# Redesigning a minibinder for a Yersiniaceae bacteriophage protein

The target is a bacteriophage protein from Yersiniaceae, possibly a single domain of it: MRELKPNEQINRLSGAVKDMDCLSRQALSEIVAITDLLLHWMESPECYHHIDKVADALTLISYRAQETIDNVGREAESVGCEYVDHDRERRHAAAHQYKTGRGEHA

The starting design is a 68-residue minibinder: GDSEEVAAAKAALRKRAMEAIEELEMDETLRNAMRFLLRMLDETDDAEMLDALEFVLFVLEAWAERQR

The predicted pose of the binder on its target:
Amino acid sequence: MRELKPNEQINRLSGAVKDMDCLSRQALSEIVAITDLLLHWMESPECYHHIDKVADALTLISYRAQETIDNVGREAESVGCEYVDHDRERRHAAAHQYKTGRGEHA
Amino acid sequence: GDSEEVAAAKAALRKRAMEAIEELEMDETLRNAMRFLLRMLDETDDAEMLDALEFVLFVLEAWAERQR
């Protein structure tokens, strides 16, 4: 019985890998460029007139990075290969258990 | 309200970015930084983030002038 074709499975996996590679390279190249520009600009005394804007730019970088993490994870999940950060999940579970176990007031 | 003001600000900043692309000689680093800017501009409706994106464009333009 030939219900599953290995070439079809390989094609789906190859497509997901190519998509994840593209997503990752685009986002990482953008982040590298922004951080390089900001670091170089921070060699200038003028930077200190706009230091709060530098902090805002770092927030943009964090947003782009998180968006990419989510998109890459979605691609991996679509083919059954989602990565799970077990250490982060353990930390999240511990924090949740602490909050529910204490039932904190103010 | 706020959505309309944000939309107008996004359009103005996008126009400035496109003009910079046409006026400045941009190497790969600057092109990647501009791609970052334009993507984030499309994705945000937050006025504070728009101010941050305007600053990014300012830094990008200043860098391009120094690379000449």

The site on the target is helical. It has a nonpolar stretch made of I34, L37, L38, W41, A57 and L60, along with charged residues such as E30, K53, D56, R64 and E67. The binder meets it with its second and third helices.

Every structure and every change in binding here is computed, not measured. Each mutant is compared with the current lead, which at first is the starting design.

## A52→V

Binder A52, on the third helix, rests against target D56 and L60. Replacing it with valine is worth a look, because it sharply impairs predicted binding.

Valine also reaches target A57, but binder R35 loses its hydrogen bond to target S29, and other packing slips. A branched side chain may push the helices out of their close fit.

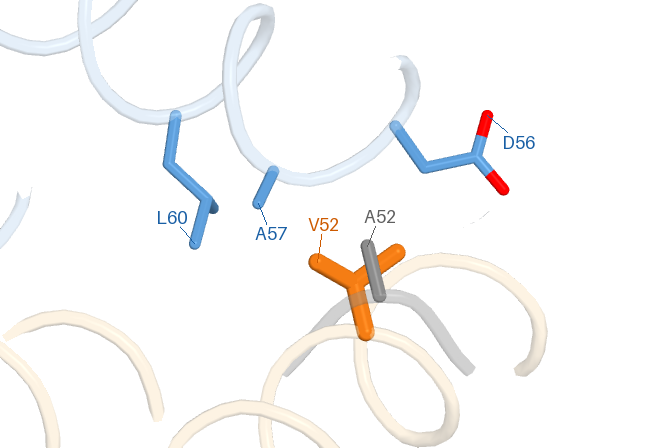
A52→V beside target D56, A57 and L60, with the old side chain gray, the new one orange and target residues blue. Dashes in these pictures mark polar contacts in a single prediction; the discussion ignores those that don't recur across predictions.

## M49→Q

Binder M49 lies against target T59 and L60. After M49→Q, predicted binding remains comparable, and the lead is unchanged.

Glutamine keeps the contact with target L60 but loses T59. This position apparently tolerates a polar side chain of similar length.

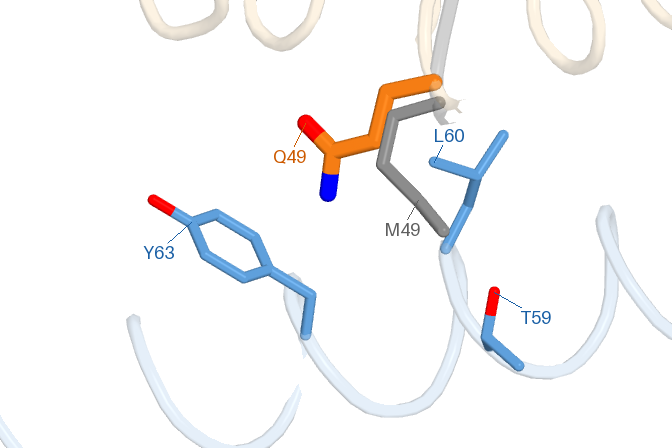
M49→Q with target T59, L60 and Y63.

## F36→W, E43→D, V56→Y and F58→W

Binder F36 nestles among target E30, I34, L60, I61 and R64, while binder E43 sits near the like-charged target E67. Binder V56 grazes target I34, A57 and L60, and binder F58 touches target W41. Together, the replacements are a large predicted regression.

The binder shifts its pose. Its W36 leaves target I34 and I61 and hydrogen-bonds to E67. Binder Y56 meets target I34 and L60, W58 stays on target W41, and D43 makes no lasting contact. The larger rings may not fit, though no single replacement can be blamed.

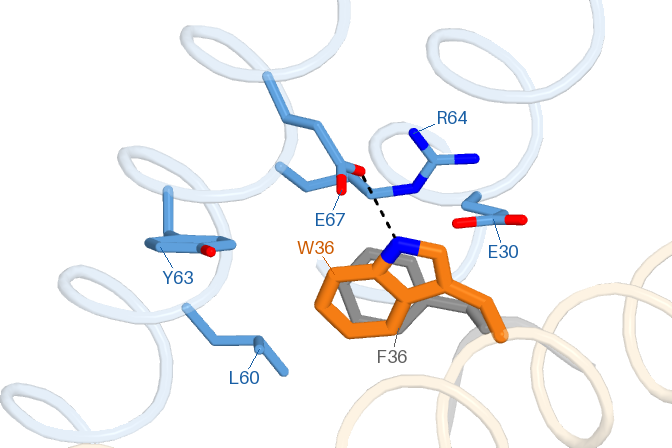
F36→W with target E30, L60, Y63, R64 and E67, the old binder laid onto the new pose.

## F36→Y

This mutant adds only a hydroxyl to binder F36, the ring beside target I34, L60 and I61. It seems to diminish predicted affinity greatly.

Tyrosine hydrogen-bonds to the backbone of target L60 but loses I61, and binder R39 trades its salt bridge with target E30 for one with E67. The pocket probably has little room for a polar tip.

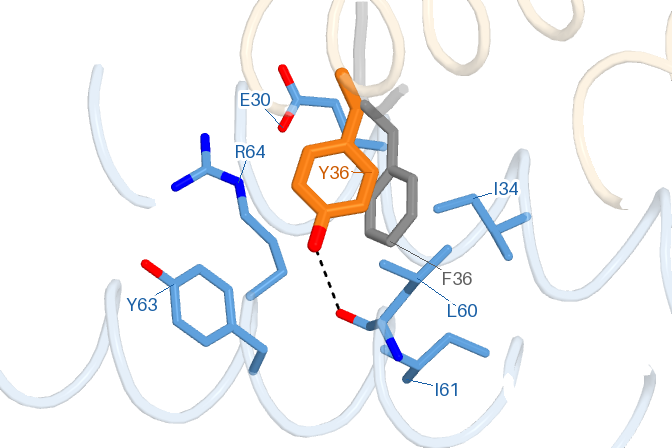
F36→Y among target E30, I34, L60, I61, Y63 and R64.

## L38→R, E48→R, V56→L and V59→L

Binder L38 and E48 have no lasting contact with the target. Binder V56 only brushes target I34, A57 and L60, and binder V59 touches target L37 and W41. When these replacements are introduced, predicted binding improves, and the mutant becomes the current lead with all four carried forward.

Binder R48 forms a salt bridge with target D56, while binder R38 stays clear of the target. Binder L56 settles against target I34 and L60, and binder L59 adds target L38 to its contacts. Fuller nonpolar packing and a matched charge are both plausible reasons, but their shares cannot be separated.

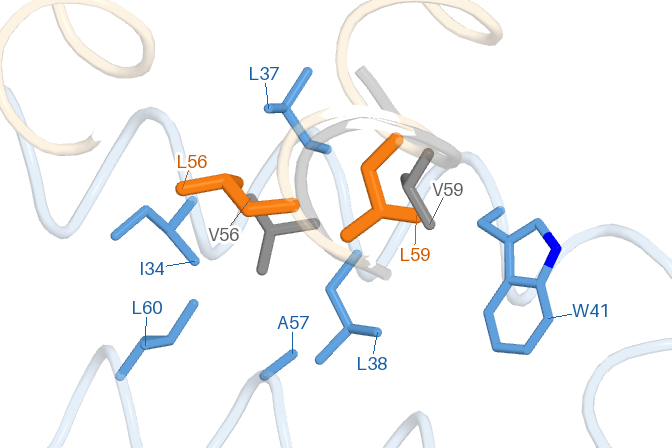
V59→L and V56→L with target I34, L37, L38, W41, A57 and L60.

## F36→I

In the current lead, binder F36 contacts target E30, I34, L60 and R64. Isoleucine here is instructive, because it severely impairs predicted binding.

The mutant cannot be placed reliably on the target, so its contacts are unknown. Being nonpolar is apparently not enough, and the flat ring's shape may matter.

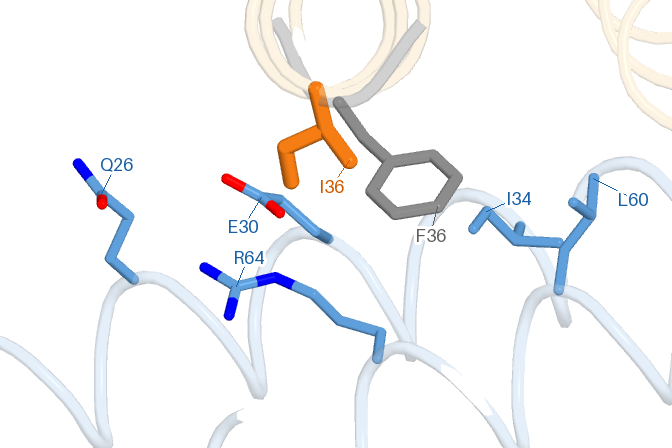
F36→I laid onto the earlier design's pose, with target Q26, E30, I34, L60 and R64.

## L56→R

Binder L56 sits against target I34 and L60. After L56→R, predicted binding deteriorates badly.

No trustworthy bound arrangement emerges. A likely explanation is the cost of burying a long, charged side chain among nonpolar ones.

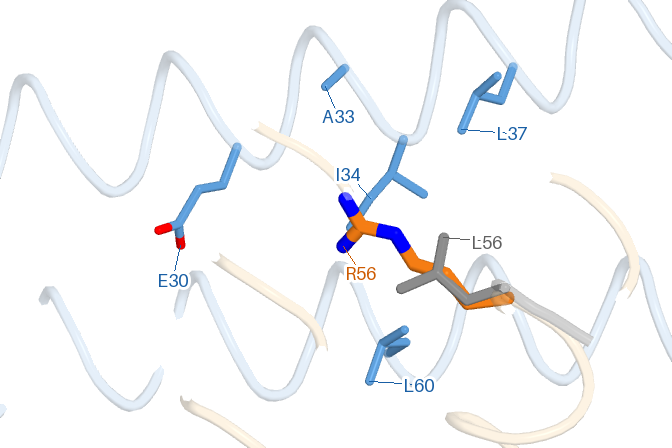
L56→R with target E30, A33, I34, L37 and L60.

## F55→H

Binder F55 lies against target W41, K53 and A57. The histidine mutant is a major predicted step back from the current lead.

Its position on the target is also uncertain. A smaller, more polar ring may cover this patch poorly.

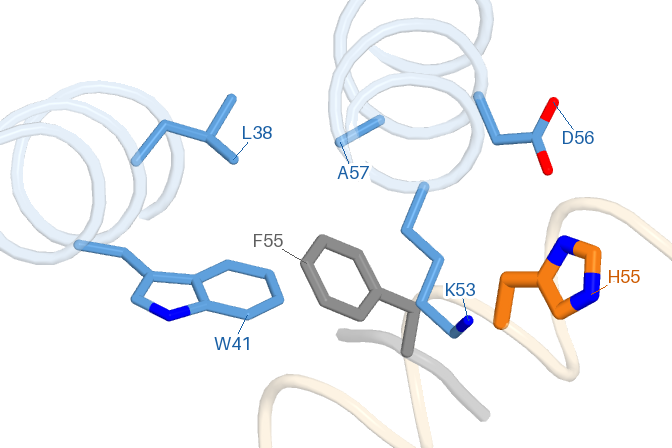
F55→H with target L38, W41, K53, D56 and A57.

## R35→K, E43→R, A52→I and F58→M

Binder R35 hydrogen-bonds to target S29 and the Q26 backbone, and pairs with E30. Binder E43 is near target E67, A52 touches target D56 and L60, and F58 touches target W41. This combination seems to diminish predicted affinity.

Binder K35 still touches target E30 but loses the hydrogen bonds and salt bridge, and binder M58 lets go of target W41. Binder I52 keeps alanine's partners, while R43 gains a salt bridge to target E67. The losses may outweigh that gain.

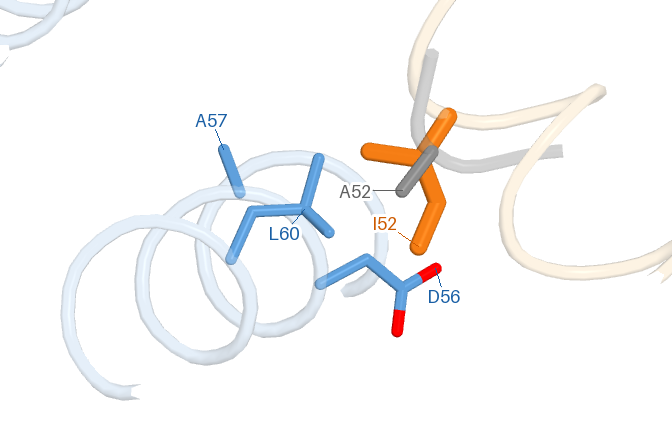
A52→I with target D56, A57 and L60.

## F55→L, L59→I, L60→F and R66→K

Binder F55 covers target W41, K53 and A57, and binder L59 covers target L37, L38 and W41. Binder L60 touches target L37, and binder R66 touches target H40. When these replacements enter the current lead, predicted binding weakens.

Binder L55 loses target A57, and I59 loses target L38. Binder F60 stays on target L37, while K66 only skims target H40. Several conservative changes may add up to a looser fit.

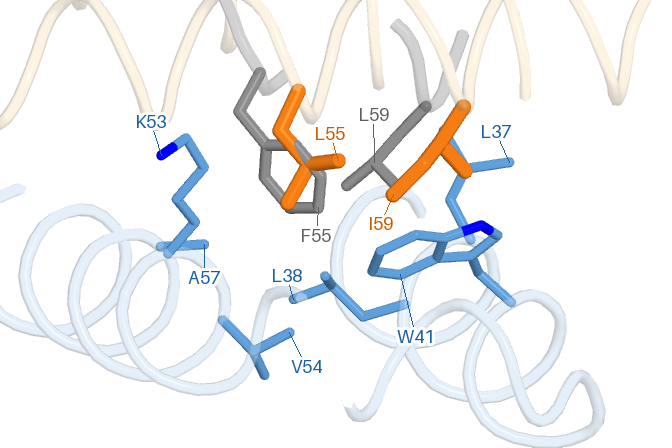
F55→L and L59→I with target L37, L38, W41, K53, V54 and A57.

## F36→L, R48→N, A52→Q and F55→M

These replacements affect binder F36 in its pocket, R48 paired with target D56, A52 against target D56 and L60, and F55 on target W41. The mutant deserves a look, because it greatly impairs predicted binding.

Binder L36 loses target R64, N48 loses the salt bridge, and Q52 keeps only target L60. Binder M55 moves off target W41 toward D56 and L60. Any of these could contribute.

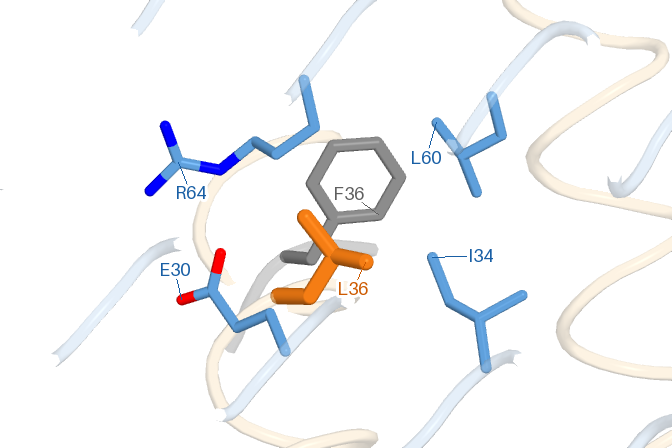
F36→L with target E30, I34, L60 and R64.

## L59→R

Binder L59 fits against target L37, L38 and W41. With arginine in its place, predicted binding deteriorates sharply.

Arginine still reaches target L37 and W41, but it loses L38 and forms no salt bridge. Its unpaired charge probably suits this greasy surface poorly.

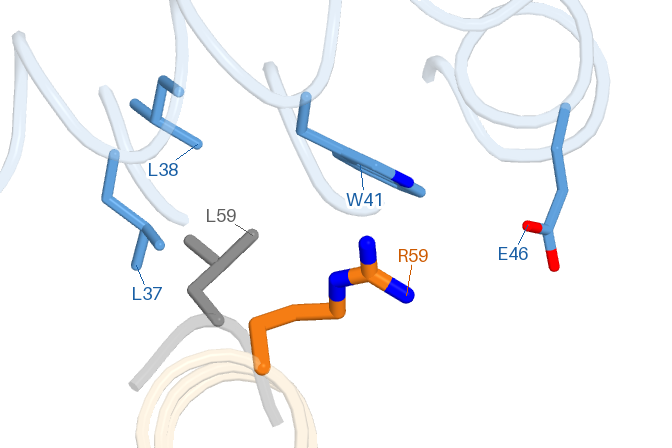
L59→R with target L37, L38, W41 and E46.

## E43→R

Binder E43 holds its negative charge close to target E67. On its own, E43→R is a predicted improvement, and it is carried into the current lead.

Arginine forms a salt bridge with target E67, likely turning repulsion into attraction. This suggests that the earlier combination containing E43→R suffered from its other replacements.

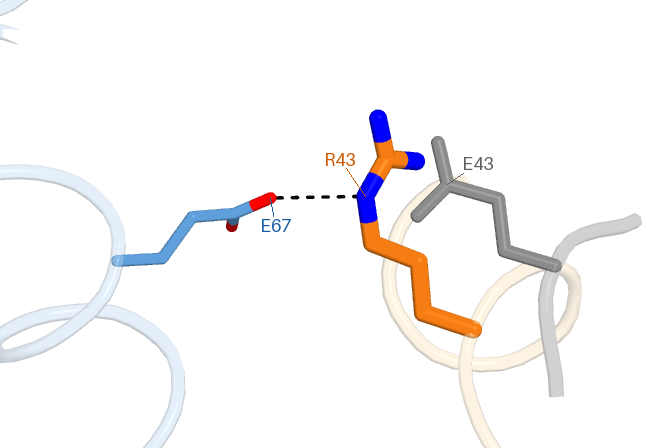
E43→R beside target E67.

## L60→E

Binder L60 now only grazes target L37. L60→E seems to reduce predicted affinity.

Glutamate makes the same faint contact, so direct packing does not explain the result. Elsewhere, binder L56 loses target L38 and A57, and binder R39 loses its salt bridge to target E67. The charge may unsettle the surrounding packing.

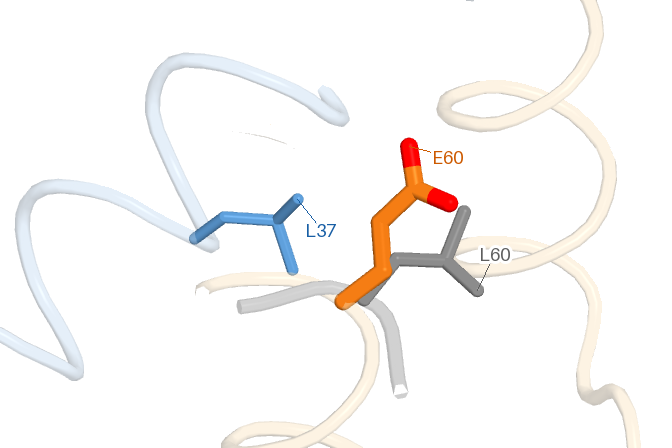
L60→E beside target L37.

## A33→I

Binder A33, on the second helix, lightly touches target A33, I34 and L37. When isoleucine takes its place, predicted binding is weakened.

Isoleucine presses more firmly on those residues, but binder T29 loses target A33 and binder R35 loses its hydrogen bond to target S29. As at position 52, added bulk may act as a wedge.

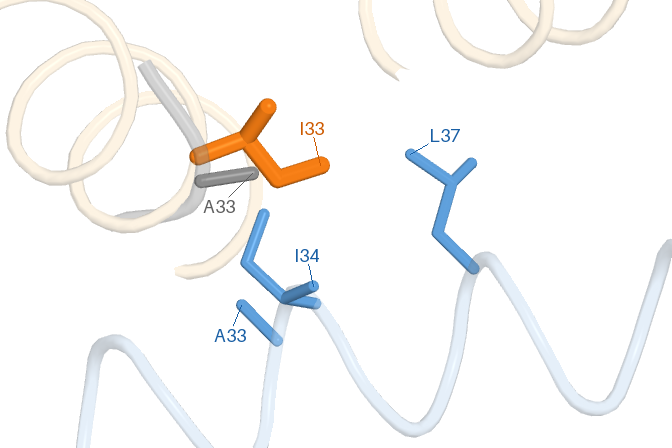
Binder A33→I against target A33, I34 and L37.

## N32→D, R48→K, L53→Y and R66→L

Binder N32 touches target S29, and R48 pairs with target D56. Binder L53 rests on target L60, and R66 hydrogen-bonds to target H40. This set merits attention, because it strongly impairs predicted binding.

Binder D32 stays on target S29, but K48 and L66 lose their partners, and Y53 hardly reaches target L60. The lost polar contacts are a plausible cause, though none is tested alone.

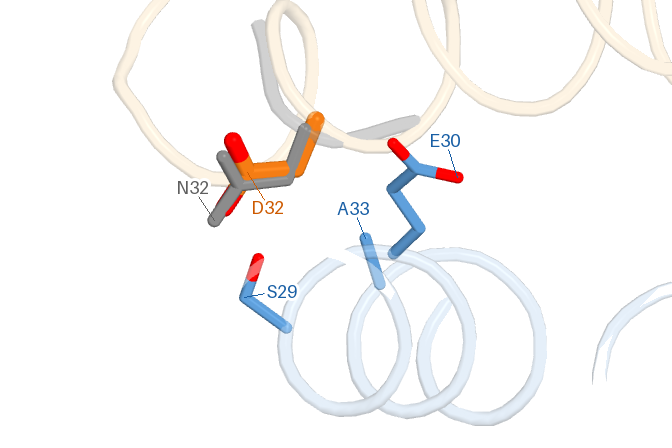
N32→D with target S29, E30 and A33.

## The final design

The best design overall carries L38→R, E43→R, E48→R, V56→L and V59→L. It is predicted to bind far better than the starting design, with a confidently modelled interface.

Its sequence is: GDSEEVAAAKAALRKRAMEAIEELEMDETLRNAMRFLRRMLDRTDDARMLDALEFLLFLLEAWAERQR

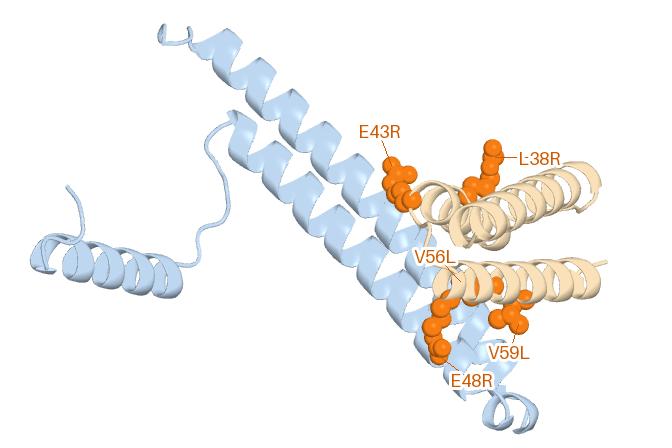
The final complex, with the target pale blue, the binder pale orange and side chains that differ from the start as orange spheres.

## What this target wants

The predictions favor a closely fitted nonpolar center. Binder position 36 prefers phenylalanine, set among target I34, L60, I61 and R64, and every mutant that changes it fares far worse. They also favor phenylalanine at binder 55 against target W41, and leucines at binder 56 and 59 across target I34, L37 and L38. Binder 33 and 52 do best as alanine, while 49 tolerates glutamine.

Around that center, the predictions favor arginines facing the target's acidic residues: binder 35 with E30, 43 with E67, and 48 with D56. Only the benefit at 43 is shown in isolation, and mutants with lysine at 35 or 48 lose those salt bridges.

They disfavor charge at binder 56, 59 and 60, polar rings at 36 and 55, and extra bulk where the helices already sit close.